# Side-chain changes in a minibinder against a bacterial acyl-CoA thioesterase

The target is a bacterial acyl-CoA thioesterase.

Target sequence: MFHSARTGEATTVERQRGVTLRFLAEPGDVNFGGKVHGGAVMKWIDQAGYTCAAGWTGTYCVTVYVGGIHFLAPIRVGELVEVRALVIRTGRTSLDIAVDVYAGDPKGTERRRTGHCVIVFVSLDADLRPAPVPPWGPRDEMDRALAAYAERLGELRTQMDREMNEKLGALQR

Starting binder sequence: SWPEVEDDFVYFKSQDDKNVIGEIVSRDDDPDDGFYTLTLDAIDEDGDEFLLLLIFTSPGTAVLVEKDKDGNIYVKTLFRN

All structures and binding outcomes here are computed predictions, not measurements.

## The edges of the interface

Q: Characterise the predicted binding outcome of S58K in the binder.

A: Essentially unchanged binding. Binder Ser58 only grazes target Asp161 and Asn165, whereas lysine reaches Asp161 and forms a salt bridge. Binder Ile55 and Val63 lose their packing on target Val122 and Val64, respectively, which may offset the gain. The starting design remains the reference, the best design so far, which is replaced only when a trial improves on it.

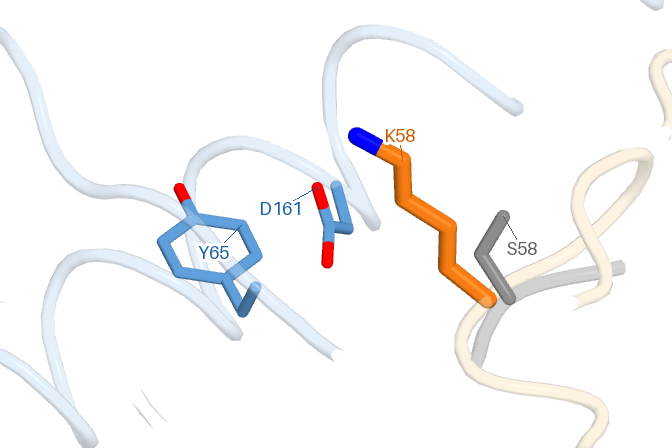
S58K near target Tyr65 and Asp161, with the old binder overlaid on the new pose, the old side chain gray, the new one orange and target residues blue. These views use one predicted model apiece and draw its polar contacts as dashes; the description keeps to bonds found in a majority of the models.

Q: Would V75M be expected to hurt how this binder sticks to the target?

A: No, likely no real effect. Valine and methionine at this binder strand position both rest against target Val62, so the longer nonpolar chain finds no new partner.

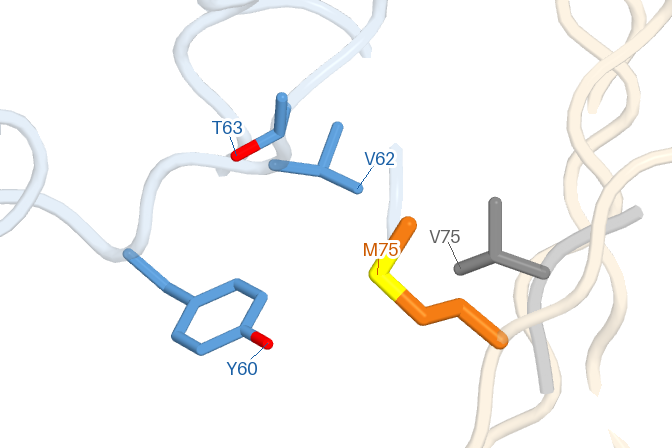
V75M beside target Tyr60, Val62 and Thr63.

Q: Is predicted binding better after N81G, or not?

A: Not better; about the same. Asn81 ends the binder chain and only brushes target Gly169 and Gln172. Glycine does likewise, suggesting that the amide side chain contributes little.

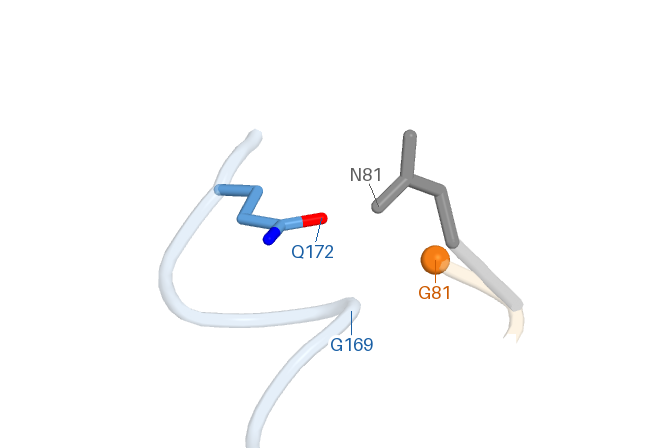
N81G near target Gly169 and Gln172.

Q: After V25D, is the binder predicted to bind more or less avidly?

A: Apparently neither. Binder Val25, on a strand, hardly reaches target Arg129, while aspartate forms a salt bridge with it. Neighbouring binder Ser26 stops packing against that arginine, so one contact may simply replace another.

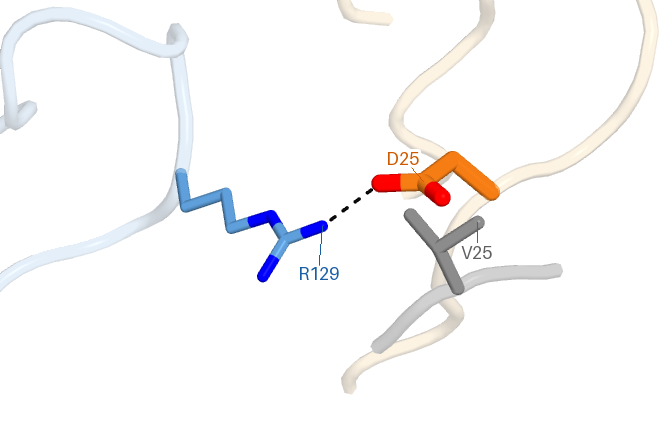
V25D beside target Arg129.

## The binder's sheet face and an adjoining loop

Q: Characterise the predicted binding outcome of I55E.

A: Greatly impaired binding. Binder Ile55 sits on a strand against target Val64 and Val122. With glutamate, the complex cannot be modelled reliably, so its new contacts are unknown. A likely cause is the cost of burying a charge against nonpolar side chains.

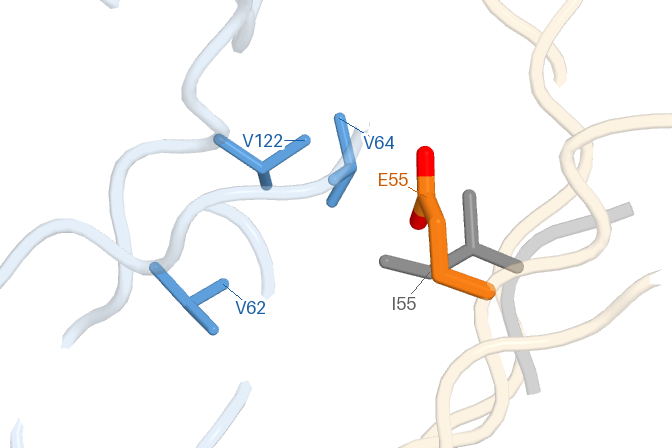
I55E with target Val62, Val64 and Val122.

Q: Would L51K be expected to weaken the binder's hold?

A: No, it likely makes little difference. Binder Leu51 lies against Asp127 and Leu128 in a target loop. Lysine keeps the Leu128 contact, plausibly through its hydrocarbon stem, but forms no salt bridge with Asp127.

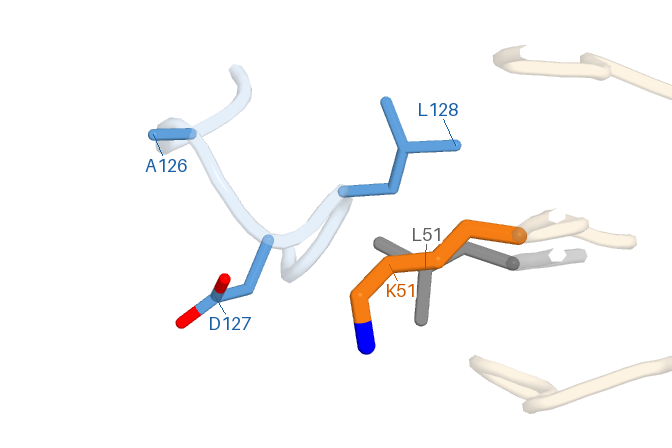
L51K beside target Ala126, Asp127 and Leu128.

Q: Is predicted binding better after D33Y, or not?

A: Better, yes, by a large margin. In its binder loop, Asp33 forms a salt bridge with target Arg89 and a hydrogen bond with Ser94, but lies near the like charge of target Asp96. Tyrosine instead packs against target Arg89, Gly91, Ser94, Leu95, Asp96 and Val120, and hydrogen bonds to the Arg89 backbone and to both backbone and side chain of Asp96. Binder Asp30 and Asp32 also gain contacts nearby.

The ring probably fills a pocket whose polar groups suit its hydroxyl, while removing a repulsion. D33Y is carried forward in the new reference.

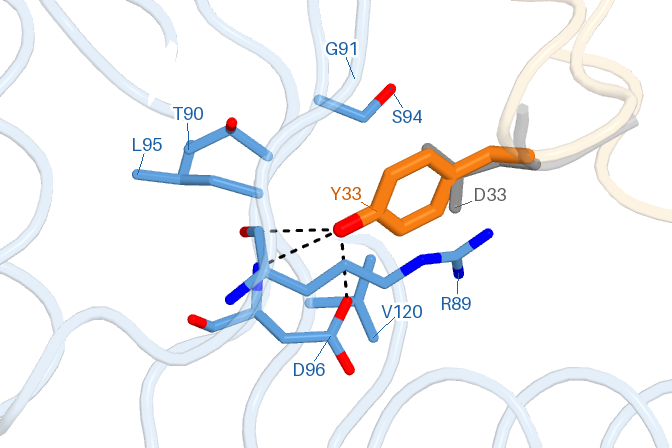
D33Y among target Arg89, Gly91, Ser94, Leu95, Asp96 and Val120.

## The target's helix and the loop around its Leu128

Q: After G60S, is the binder predicted to bind more or less avidly?

A: Neither, it seems. The backbone of binder Gly60, in a loop, hydrogen bonds to Asn165 on a target helix. Serine packs against that residue instead, apparently an even trade.

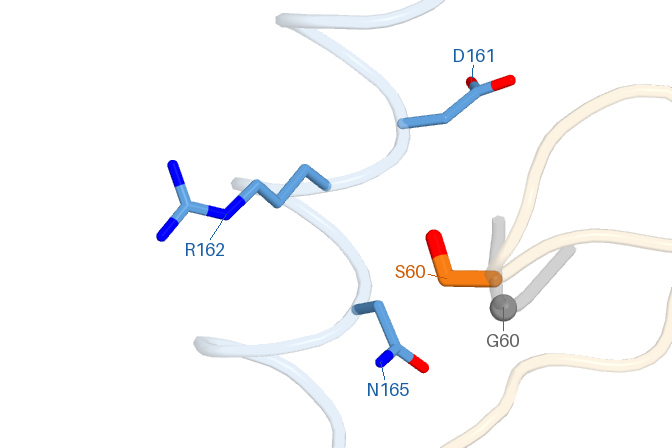
G60S near target Asp161, Arg162 and Asn165.

Q: Characterise the predicted binding outcome of I55H/K67T/F79I.

A: Severely impaired binding. Binder Ile55 contacts target Val122 in the reference; histidine meets both Val122 and Val64, but brings polar atoms to a nonpolar patch. Binder Thr67 only skims target Leu128, where lysine packs, and binder Ile79 loses the phenylalanine's contacts with target Met164, Asn165 and Leu168. Binder Ser26, Phe35 and Thr39 also lose some packing. The trial cannot divide the blame among the three changes.

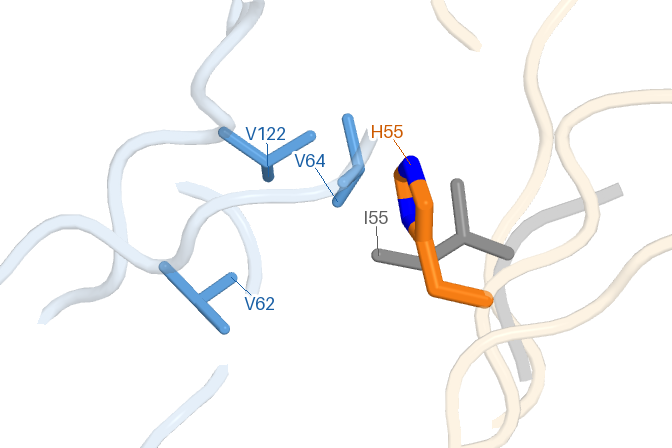
I55H beside target Val62, Val64 and Val122.

Q: Would L52A be expected to hurt how the binder sticks?

A: No, it should help, actually. Binder Leu52, on a strand, has no consistent contact with the target, and alanine only grazes target Leu128. The contacts do not explain the gain. L52A joins D33Y in the reference.

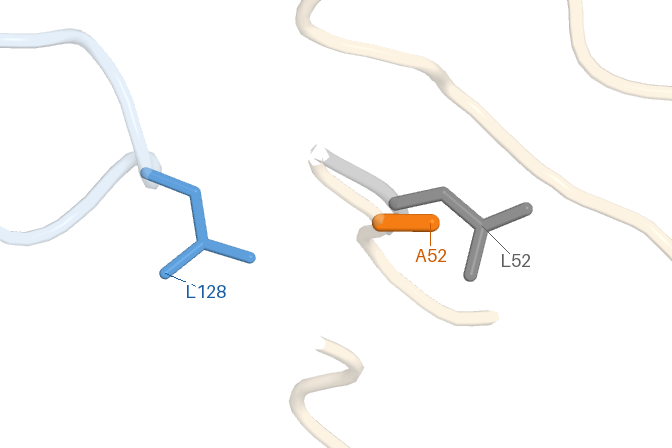
L52A near target Leu128.

Q: Is predicted binding better after S58V, or not?

A: No, it is worse. In this reference, binder Ser58 hydrogen bonds to target Asp161. Valine packs there but has no donor for the carboxylate. Binder Asp32 also loses a bond to target Arg92, and binder Thr39 its packing on Leu128, although binder Ile55 regains target Val64. Since lysine is tolerated in the earlier trial, Asp161 seems to prefer a polar partner.

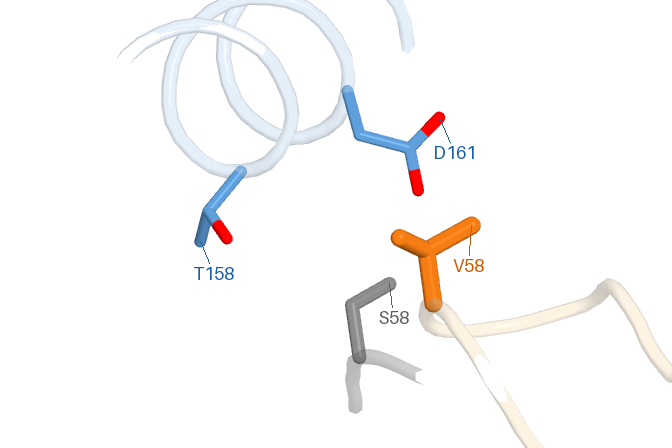
S58V beside target Thr158 and Asp161.

Q: After T39S, is the binder predicted to hold on more or less avidly?

A: Apparently neither; binding looks unchanged. Binder Thr39, on a strand, hydrogen bonds to the backbone of target Leu128 and packs against Leu128 and Arg129. Serine makes only glancing contact with that loop, and binder Ser26 and Asp32 lose contacts too. These interactions appear dispensable here.

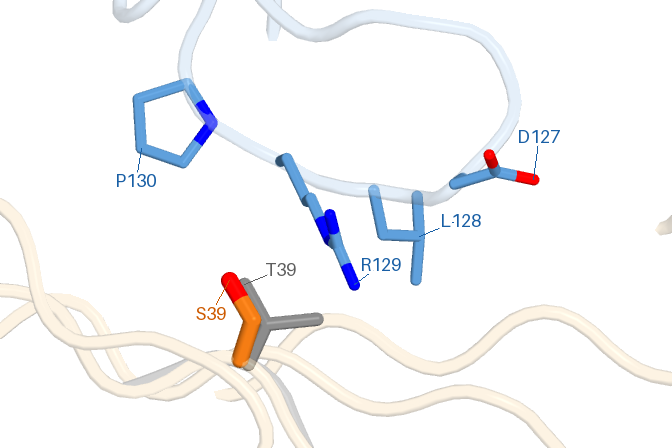
T39S beside target Asp127, Leu128, Arg129 and Pro130.

## The target's strands and the turn around its Arg92

Q: Characterise the predicted binding outcome of Y33L.

A: Much weaker binding. Of binder Tyr33's partners, leucine keeps only target Ser94, and the hydrogen bonds to Arg89 and Asp96 disappear. Binder Asp30 also loses contacts with target Gly91 and Arg92. Leucine is uncharged too, so relief of repulsion alone is unlikely to explain tyrosine's advantage over aspartate; its ring and hydroxyl probably matter.

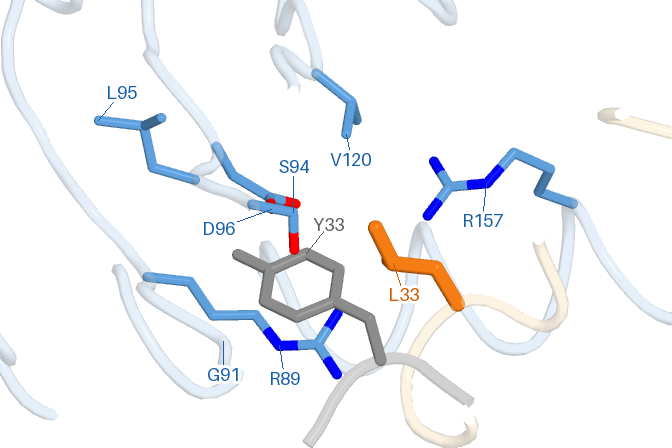
Y33L among target Arg89, Gly91, Ser94, Asp96 and Val120.

Q: Would A52M/T57I/I73W be expected to hurt binding?

A: Yes, it is predicted to hurt badly. Binder Met52, like alanine, just brushes target Leu128, and binder Ile57, like threonine, rests on target Val64. Binder Trp73 keeps isoleucine's contact with target Tyr60 and extends to Leu124 and Leu128. Meanwhile, binder Val65 loses Leu128, and binder Lys67 loses its bond to the backbone of target Ala126. Tryptophan may crowd its neighbours, but the favorable Ala52 is also gone, so no single cause is established.

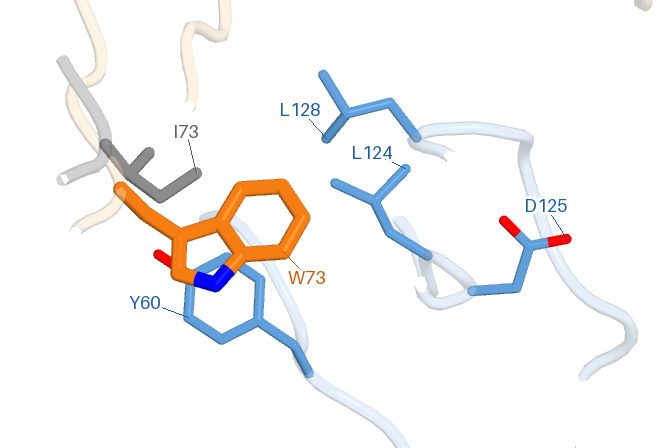
I73W beside target Tyr60, Leu124, Asp125 and Leu128.

Q: Is predicted binding better after V75S, or not?

A: Not better; much the same. Serine gives up most of binder Val75's contact with target Val62. With methionine also tolerated, this position seems to contribute little.

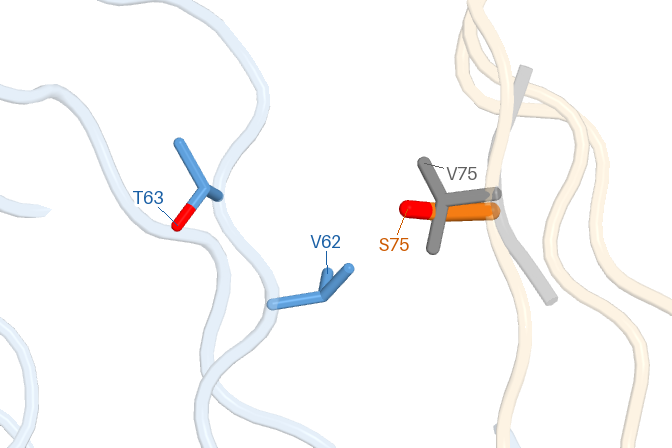
V75S near target Val62 and Thr63.

Q: After D29Y/L53V/G60N, is the binder predicted to bind more or less avidly?

A: More avidly, it seems. Binder Tyr29 hydrogen bonds to target Arg92 through its own backbone, as aspartate does, and binder Val53 keeps leucine's packing on target Leu124 and Leu128. Binder Asn60 settles against target Asn165, which glycine scarcely reaches in the reference. Binder Asp30 gains a hydrogen bond to target Thr93 while losing Gly91, and binder Ile55 regains target Val64. No change can be credited alone, and all three enter the reference.

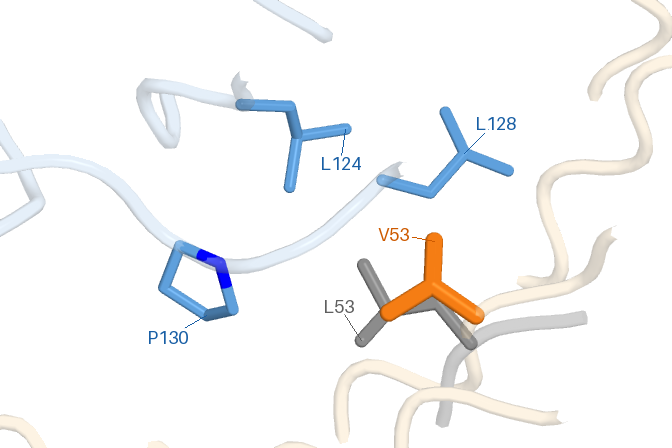
L53V beside target Leu124, Leu128 and Pro130.

Q: Characterise the predicted binding outcome of D30Y.

A: Strongly impaired binding. Binder Asp30, on a strand, hydrogen bonds to the backbone of target Arg92, Thr93 and Ser94, and to the Thr93 and Ser94 side chains. Tyrosine packs against Thr93, Ser94 and Val122, but keeps only the bond to the Thr93 side chain. Binder Tyr29 and Asp32 lose backbone hydrogen bonds as well, though Asp32 gains a salt bridge with target Arg89. A compact carboxylate probably fits this turn in a way that a bulky ring cannot.

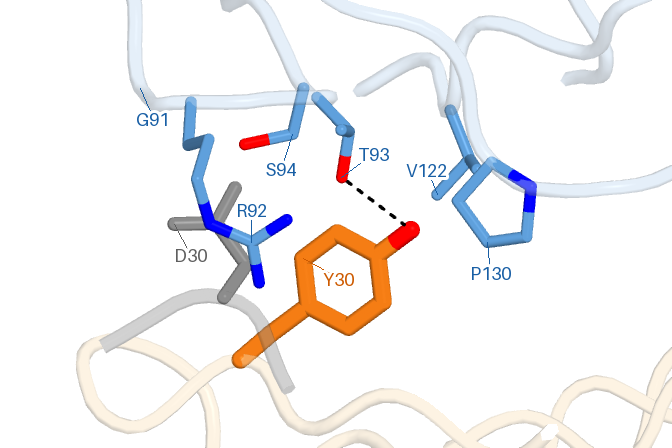
D30Y beside target Gly91, Arg92, Thr93, Ser94 and Val122.

Q: Would F35L be expected to loosen the binder's grip?

A: No, likely no real effect. Binder Phe35, on a strand, touches target Val64, Ser94, Val120 and Val122, while leucine retains only Val64. Binder Asp30 loses some contacts, and binder Asn60 gains a hydrogen bond to target Asn165. The contacts do not readily explain why so much lost packing is tolerated. The reference keeps Phe35.

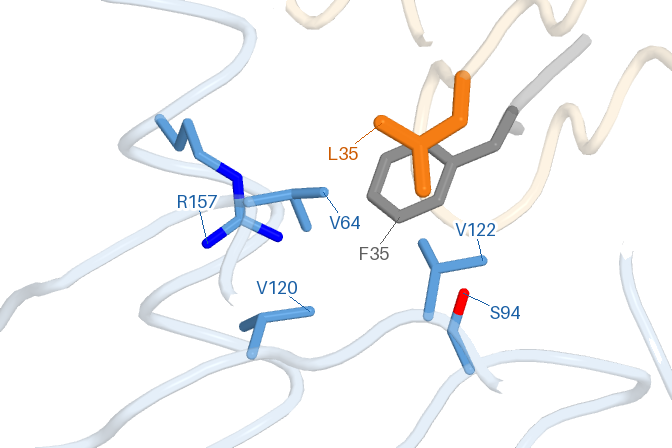
F35L among target Val64, Ser94, Val120 and Val122.

## The interface as a whole

The best design in the series carries D29Y/D33Y/L52A/L53V/G60N. Its interface is modelled with confidence, and it is predicted to bind far better than the starting design.

Final binder sequence: SWPEVEDDFVYFKSQDDKNVIGEIVSRDYDPDYGFYTLTLDAIDEDGDEFLAVLIFTSPNTAVLVEKDKDGNIYVKTLFRN

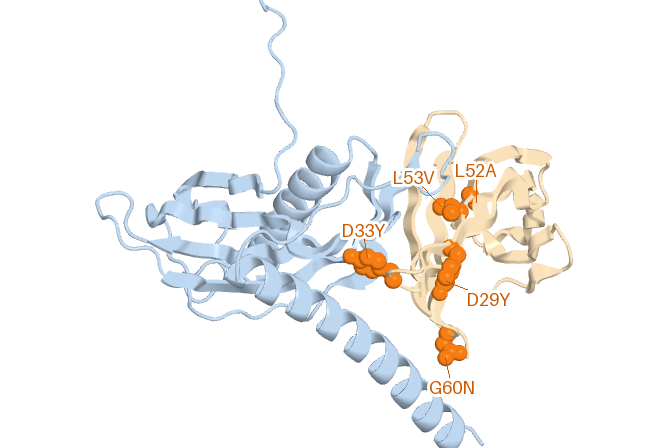
The final complex, with the target pale blue, the binder pale orange and side chains that differ from the start as orange spheres.

The predictions favor an interface built on binder positions 30, 33 and 55. Position 33 does best with tyrosine, which combines packing and hydrogen bonding between target Arg89 and Asp96; aspartate and leucine both fall far short. Position 30 favors aspartate over tyrosine, apparently to accept hydrogen bonds from target Arg92 through Ser94. Position 55 favors a nonpolar side chain such as isoleucine against target Val64 and Val122.

In support, the predictions prefer a polar residue at binder position 58, facing target Asp161, along with alanine at 52 and the combination of Tyr29, Val53 and Asn60. Binder positions 25, 35, 39, 51, 75 and 81 tolerate the changes tried. The predictions argue against putting a negative charge on the target's valine patch, trading the hydrogen bonds of binder Asp30 or Ser58 for packing, and using either I55H/K67T/F79I or A52M/T57I/I73W as a set.